# Designing a minibinder against a DUF1990 domain-containing protein

The target was a DUF1990 domain-containing protein from Bacteroidota.

Target sequence: MQYVRDDLREKITTVEVDSEFSKIHLDFFFNYEIFPDYIIDSLCQWNKEGRKMKVGDTIVQQAFLPPIKGLSQKIIFAVRISEIIDQPERKGFSYETVDGHVEKGISIFTIEKNMEKSIFKIHTFSKPGNLLTSLVGPIFSVPYQSFCTKKALNNVKERIEKIKTQYNTV

Starting binder sequence: MDEKLFELLQRLVEAYRNDDEERRKKVLKELPQYMDKEIFEKIVRMIEEFKEAGMSAEVVAAFLYILLQKLRERAERRR

Computed backbone of the complex, before any changes:
Amino acid sequence: MQYVRDDLREKITTVEVDSEFSKIHLDFFFNYEIFPDYIIDSLCQWNKEGRKMKVGDTIVQQAFLPPIKGLSQKIIFAVRISEIIDQPERKGFSYETVDGHVEKGISIFTIEKNMEKSIFKIHTFSKPGNLLTSLVGPIFSVPYQSFCTKKALNNVKERIEKIKTQYNTV
Amino acid sequence: MDEKLFELLQRLVEAYRNDDEERRKKVLKELPQYMDKEIFEKIVRMIEEFKEAGMSAEVVAAFLYILLQKLRERAERRR
């Protein structure tokens, strides 16, 4: 029996952000300050060029396994910004893996209005058997990817809610 | 000496592979005597965060094994 084995695995993960969408300051978000740096450290092309993110820009990422700097195996990969989303109630960006030793993956990062609050959404399409899976096996790589996603969700949520608190006390 | 540290870490890996709570607690109680306190606290926090994320003991063991290998590599470079 032939299975559709080249299908990208789709995953949507969200967190509620206790801030009105119109009040959110997203400079850090569009500077790709998404993951805690002990999990993933990044070099963004637009920072090297002294400008803002644009479509076609490259991010070089270094993931740490385990997430303890100095005591980790490093996985280095590059992604390219494929879309910048600027809609009245939905802002964000997407990227895809560039060619090399890393299998195809697409990630979409958005902040979206949800009534009087907001949602941070990470929406991914990935092929099983990526580089992480090759190093640690498929049983372990999916839980680690989920861990990283959860840390990113919480990191952005906390960053936004901290900024809200500063503005509310002024 | 690094040899006791590596022995304890190997025992910790095995305690997680076998899902042996008593052995892992015993090793974790002894382990901080043989490593830097800040590194030990990072390891404990990592284990706790993995557990809260629903990772199985077998997955935790795999990451502890990677950490053990990195520590052995560092020790070999300093000889």

Every structure and effect on binding described here was computed, not measured.

## The target's loop from Pro66 to Ser72

The first variant changed binder isoleucine 43 to glutamate, lysine 70 to phenylalanine and arginine 74 to lysine. Ile43 had grazed target Ile68, Lys70 had lain along target Leu71, Ser72 and Gln73, and Arg74 had touched that same leucine. The predicted interaction suffered. No reliable pose emerged, so the cause stayed unclear.

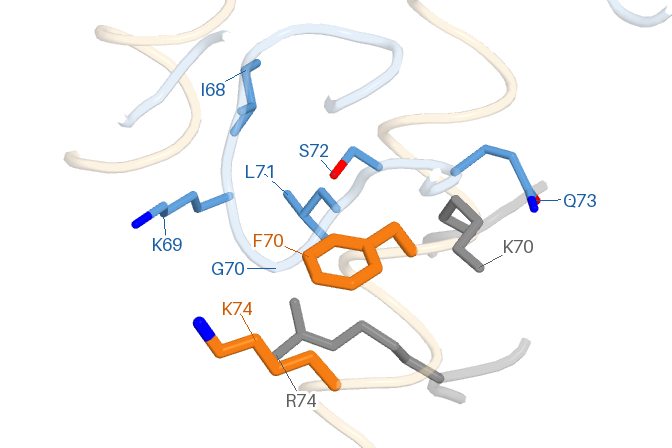
Lysine 70 to phenylalanine and arginine 74 to lysine, overlaid on the earlier pose near target Leu71, with old side chains gray, new ones orange and target residues blue. Each close-up shows one of several predicted models, with close polar atoms joined by dashes; a bond that most other predictions lack is treated as absent in the text.

Next came lysine 42 to glycine, phenylalanine 63 to isoleucine and lysine 70 to isoleucine. On the target, Lys42 had touched Ile68, Phe63 had met Leu65, Pro66 and Tyr144, and Lys70 had covered Leu71 through Gln73. In the model, this looked like a worse binder than the current lead, still the starting design. Its placement was uncertain, though glycine may have loosened the binder's third helix.

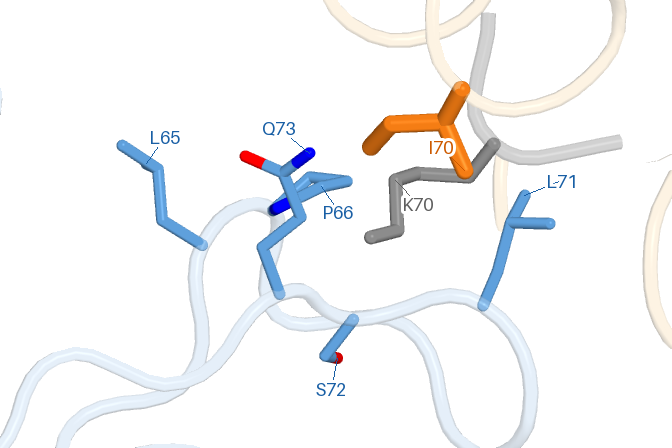
Lysine 70 to isoleucine, beside target Leu71, Ser72 and Gln73.

Methionine 55 to serine was paired with leucine 67 to glutamine. Met55, in a binder loop, had rested against target Pro143, Tyr144 and Phe147, and Leu67, in the fourth helix, against target Pro66. The modelled complex appeared less stable than the current lead's and had no dependable geometry. Swapping greasy side chains for polar ones plausibly cost hydrophobic packing.

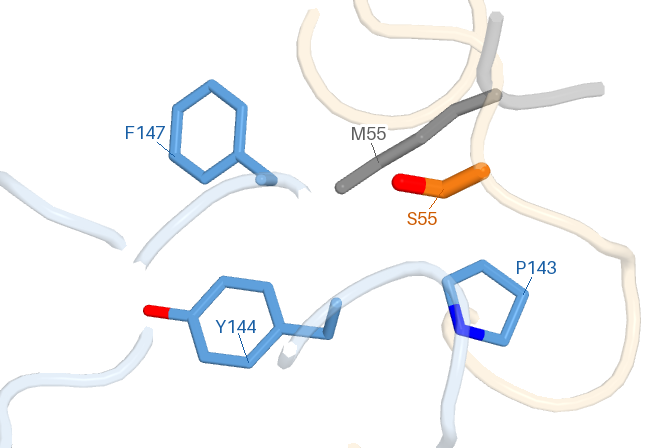
Methionine 55 to serine, with target Pro143, Tyr144 and Phe147.

Another variant combined lysine 42 to arginine, isoleucine 43 to histidine and glutamate 58 to threonine. Lys42 and Ile43 had bordered target Ile68, while Glu58 had touched target Phe140. Predicted affinity turned out lower. Without a trustworthy pose, the contacts offered no explanation.

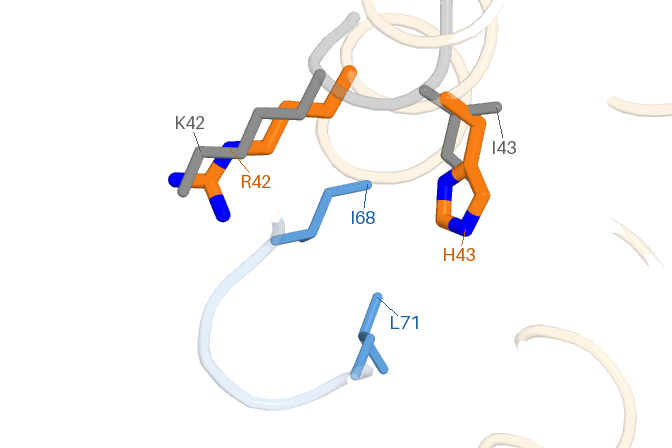
Isoleucine 43 to histidine and lysine 42 to arginine, near target Ile68 and Leu71.

Lysine 42 to leucine came with methionine 46 to glutamine. Both original residues had touched target Ile68, and Met46 had also stretched across target Pro66 and Pro67. As a result of the pair, computed affinity was lost. The binder could not be placed reliably, but glutamine may have been too polar for the nonpolar ridge that methionine had covered.

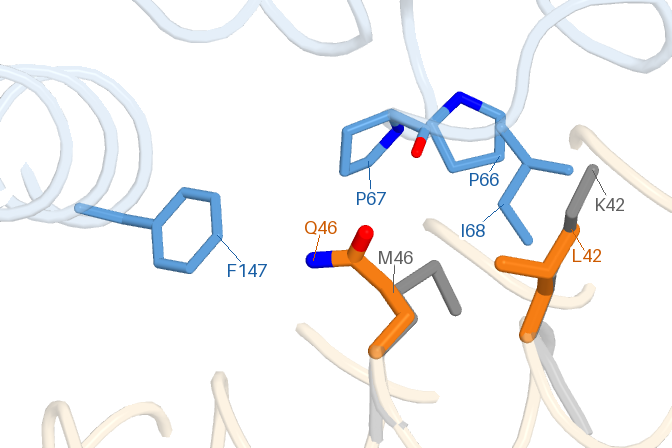
Methionine 46 to glutamine and lysine 42 to leucine, overlaid on the earlier pose by target Pro66, Pro67 and Ile68.

Alanine 62 to lysine and leucine 67 to arginine altered binder residues that had contacted target Phe140 and Pro66, respectively. The affinity prediction marked a decline from the current lead. No clear binding mode emerged, perhaps because long, charged side chains now faced hydrophobic surfaces.

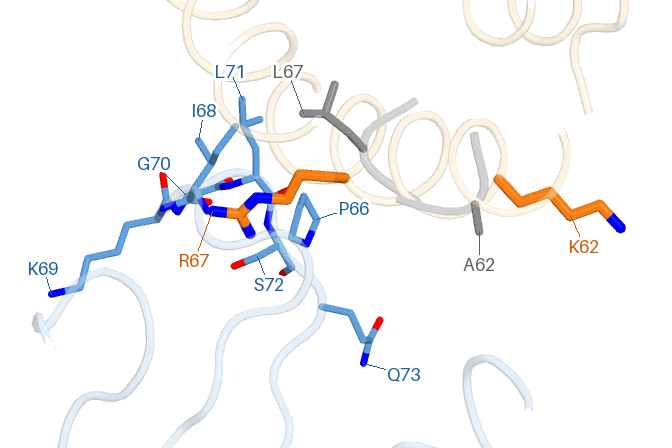
Leucine 67 to arginine and alanine 62 to lysine, overlaid on the earlier pose near target Pro66, Ile68 and Leu71.

Phenylalanine 40 to tyrosine accompanied lysine 70 to valine. Phe40 had made no lasting contact, whereas Lys70 had lain against target Leu71, Ser72 and Gln73. The predicted interaction benefited, and this variant became the current lead. Val70 kept lysine's partners, and Tyr40 stayed off the interface. Binder Arg74 gained a hydrogen bond to the backbone of target Gly70, while both it and binder Leu71 left target Leu71. A compact, uncharged residue at position 70 may have let the loop settle differently, although tyrosine's share could not be separated.

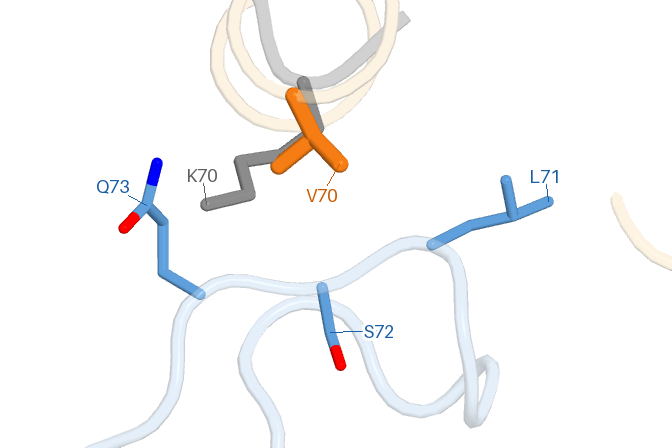
Lysine 70 to valine, against target Leu71, Ser72 and Gln73.

## The target's helical face from Pro138 to Lys151

Alanine 53 to glutamate changed a binder residue that had only brushed target Phe147. The variant was predicted to be a worse binder than the current lead. Yet Glu53 lay against target Phe147 and Lys150 and formed a salt bridge with the lysine. The bridge may not have repaid the cost of stripping water from a carboxylate beside an aromatic ring.

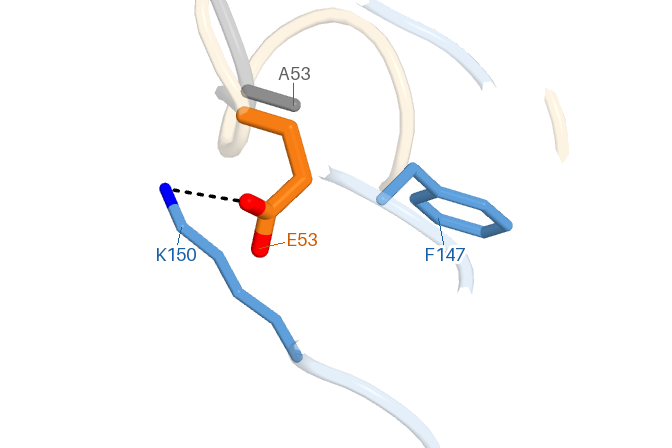
Alanine 53 to glutamate, with target Phe147 and Lys150.

Valine 59 to leucine lengthened a side chain in the binder's fourth helix that had touched target Phe140. Carrying this substitution, the modelled complex appeared more stable, and the variant became the current lead. Leu59 met target Pro138, Ser141 and Pro143 instead, and binder Phe63 also reached Pro138. Binder Ala62 left target Phe140, and binder Met55 left target Phe147. Leucine's extra reach probably gave a snugger fit between the target's prolines.

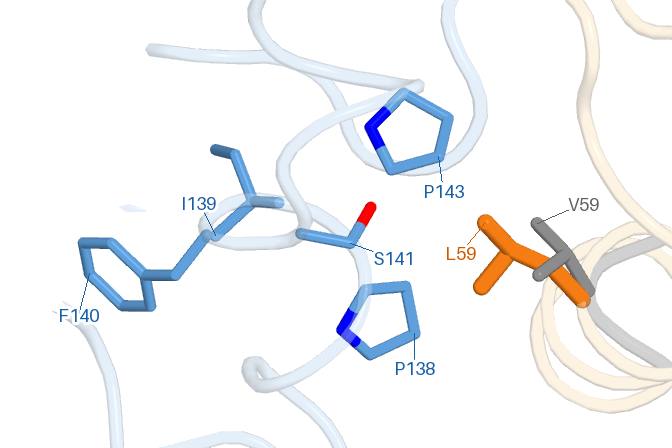
Valine 59 to leucine, among target Pro138, Phe140, Ser141 and Pro143.

## Where the binder spans loop and helix

Glutamate 49 to aspartate was tried with leucine 67 to arginine. Glu49 had formed a salt bridge with target Lys151, and Leu67 had nestled against target Pro66 and Leu71. Predicted affinity turned out far lower, with no reliable pose. Aspartate may have been too short for the bridge, or arginine too polar for the loop's hydrophobic face.

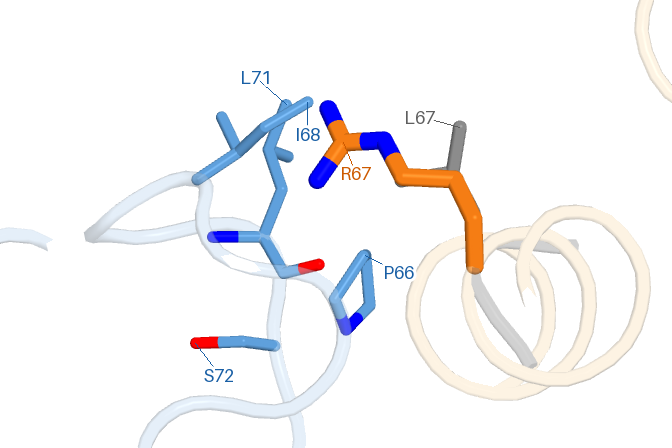
Leucine 67 to arginine, overlaid on the earlier pose beside target Pro66 and Leu71.

The next variant changed isoleucine 39 to asparagine, lysine 42 to aspartate and alanine 62 to glutamine. On the target, Ile39 had touched Leu71, Lys42 had touched Ile68, and Ala62 had just reached Pro138. Computed affinity was gained, and all three substitutions were carried forward. Asn39 and Asp42 kept the old partners, while Gln62 settled against Pro138. Binder Ile43 and Ile66 picked up target Leu71 and Pro138, respectively. Closer packing may have helped, as might a negative charge near the lysine-bearing target loop, but no substitution was tested alone.

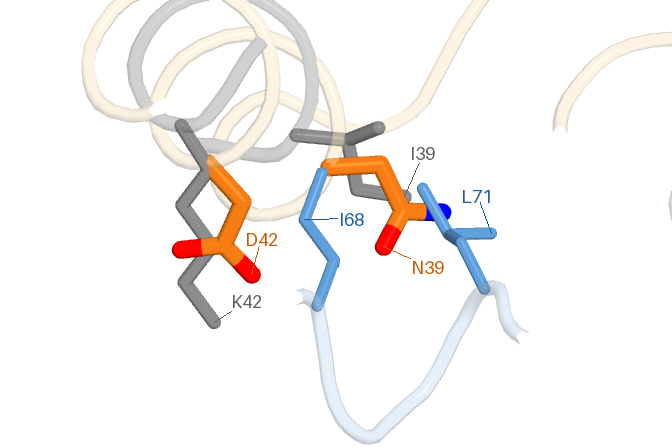
Isoleucine 39 to asparagine and lysine 42 to aspartate, by target Ile68 and Leu71.

Alanine 53 to valine, methionine 55 to leucine and arginine 74 to threonine followed. In the current lead, Ala53 and Met55 both touched target Phe147, Met55 also met target Pro143 and Tyr144, and Arg74 bonded to the backbone of target Gly70. The affinity prediction showed a steep decline.

The binder shifted, bringing Val53 and Leu55 against target Phe147 and Lys150, with Val53 also at target Lys151. Thr74 made no stable contact. Binder Asn39 and Asp42 found backbone hydrogen bonds in the target loop, but packing on target Leu71 and Pro66 thinned. Branched side chains may have displaced the binder, and threonine was probably too short to reach Gly70.

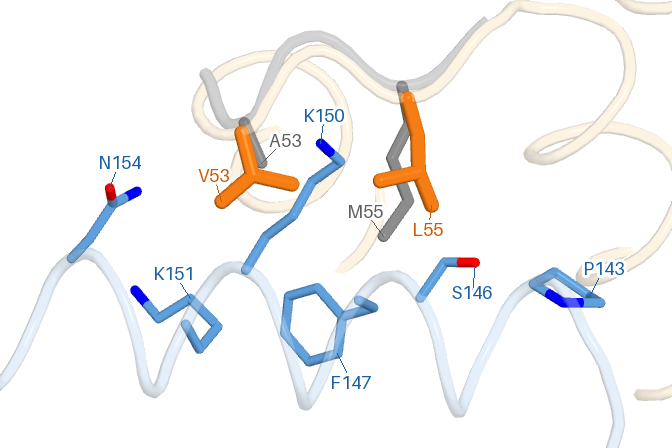
Methionine 55 to leucine and alanine 53 to valine near target Phe147 and Lys150, with the old binder overlaid on the new pose.

Glutamate 49 to tyrosine was combined with alanine 53 to glycine and leucine 59 to phenylalanine. Glu49 had paired with target Lys151 and, like Ala53, touched target Phe147, while Leu59 had sat among target Pro138, Ser141 and Pro143. The predicted interaction suffered badly, and the pose became uncertain. Losing the salt bridge, softening a helix with glycine and crowding the leucine's site were all plausible causes.

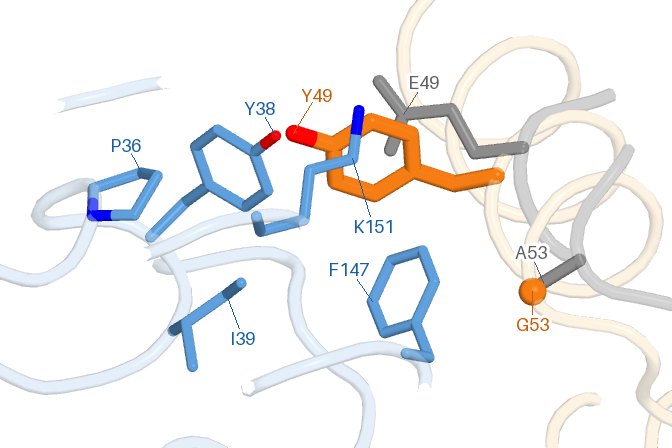
Glutamate 49 to tyrosine and alanine 53 to glycine, overlaid on the earlier pose near target Tyr38, Phe147 and Lys151.

## Around target Gly70 and Leu71

Isoleucine 47 to leucine, glutamate 73 to glutamine and arginine 74 to glutamine came together. Of these binder residues, only Arg74 had consistently engaged the target, at the Gly70 backbone. In the model, this looked like a better binder, and it became the current lead. Gln74 preserved the hydrogen bond, while the other two stayed out of contact. Binder Glu49 gained a hydrogen bond to target Tyr38, and binder Leu71 again met target Leu71. A neutral amide apparently sufficed at position 74, though the gain could also have come indirectly from its companions.

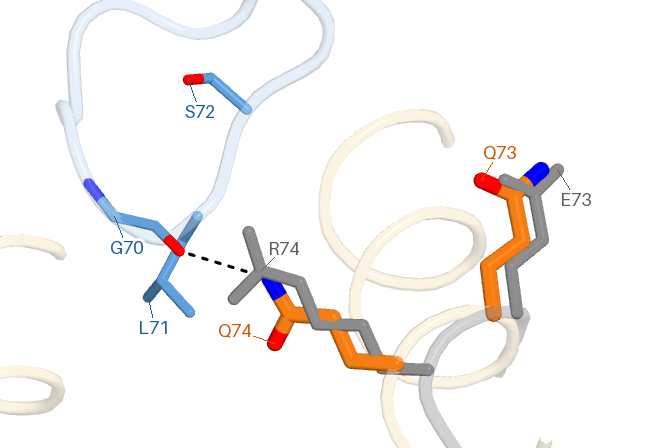
Arginine 74 to glutamine and glutamate 73 to glutamine, near target Gly70, Leu71 and Ser72.

Isoleucine 43 to valine and phenylalanine 63 to isoleucine trimmed two binder side chains. Ile43 had touched target Leu71, and Phe63 had spanned target Leu65, Pro66, Pro67, Pro138 and Tyr144. The modelled complex appeared about as stable as that of the current lead, which was retained. Val43 only grazed target Ile68, and Ile63 kept Leu65, Pro66 and Tyr144. Binder Met55 and Gln62 lost target Pro143 and Pro138, respectively. The remaining hydrophobic packing was seemingly enough.

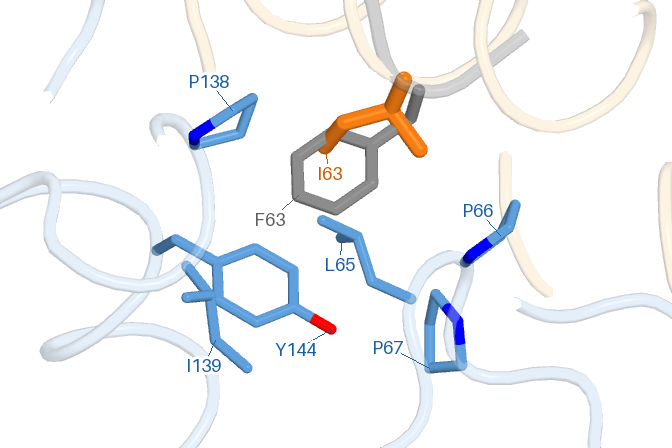
Phenylalanine 63 to isoleucine, among target Leu65, Pro66, Pro138 and Tyr144.

## Around target Pro143 and Lys151

Isoleucine 43 to valine returned alongside glutamate 21 to proline and serine 56 to proline. Ile43 had rested on target Leu71, while the others had no regular partner. Predicted affinity turned out essentially unchanged, so the current lead stayed. Val43 skimmed target Ile68 and Leu71, and Pro56 met target Pro143. These small changes may have cancelled out or simply mattered little.

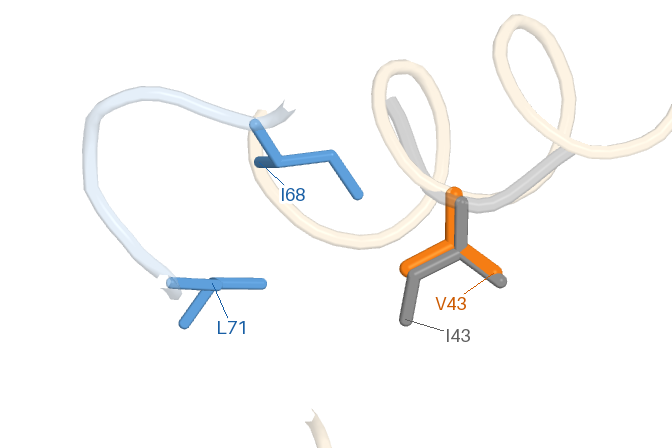
Isoleucine 43 to valine, beside target Ile68 and Leu71.

Glutamate 49 to tyrosine was then paired with leucine 59 to valine. Glu49 had engaged target Tyr38, Phe147 and Lys151, and Leu59 had contacted target Pro138, Ser141 and Pro143. As a result, a great deal of computed affinity was lost, and no dependable pose remained. Tyrosine could not supply the salt bridge, and valine reversed an earlier favorable substitution, so both probably contributed.

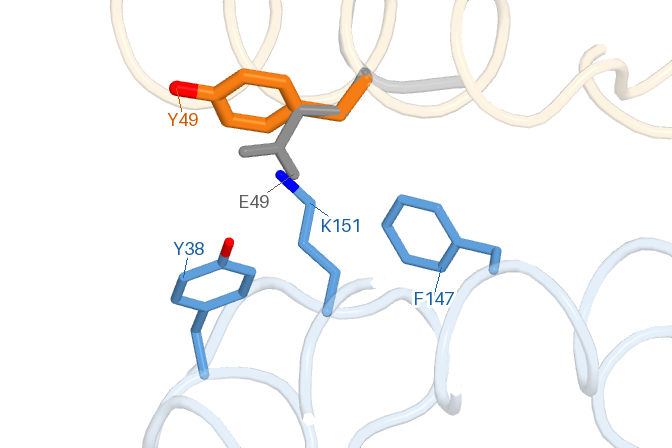
Glutamate 49 to tyrosine, overlaid on the earlier pose with target Tyr38, Phe147 and Lys151.

## The whole interface

The best design was the lead that emerged from the Leu47, Gln73 and Gln74 variant. It also carried Asn39, Tyr40, Asp42, Leu59, Gln62 and Val70. Its interface was confidently modelled, and it was predicted to bind far better than the starting design.

Final binder sequence: MDEKLFELLQRLVEAYRNDDEERRKKVLKELPQYMDKENYEDIVRMLEEFKEAGMSAELVAQFLYILLQVLRQQAERRR

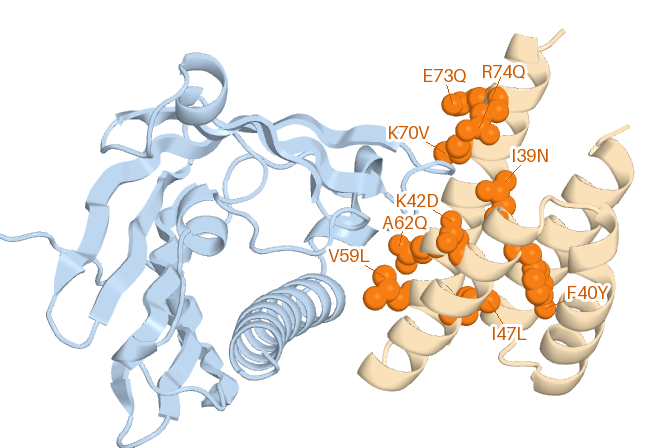
The final complex, with the target pale blue, the binder pale orange and side chains that differ from the start as orange spheres.

The predictions favor a hydrophobic binder surface bridging the target's loop and helical face. Binder Met46, Phe63, Ile66 and Leu67 covered target Leu65 through Ile68, while binder Phe50, Ala53 and Met55 gathered around target Phe147. Leucine at binder position 59, between target Pro138 and Pro143, was the only improvement shown in isolation. Positions 43 and 63 tolerated somewhat smaller hydrophobic residues.

At the binder's edges, the predictions favor glutamate at 49 for target Lys151 and Tyr38, compact valine at 70, and a hydrogen bond donor at 74 long enough to reach target Gly70. Polar residues were accommodated at 39, 42 and 62.

They argue against glutamate at binder position 53, despite its added salt bridge. Less directly, since these substitutions always came with others, they also discourage replacing Glu49, altering Met55, or putting polar or charged side chains at 46 and 67.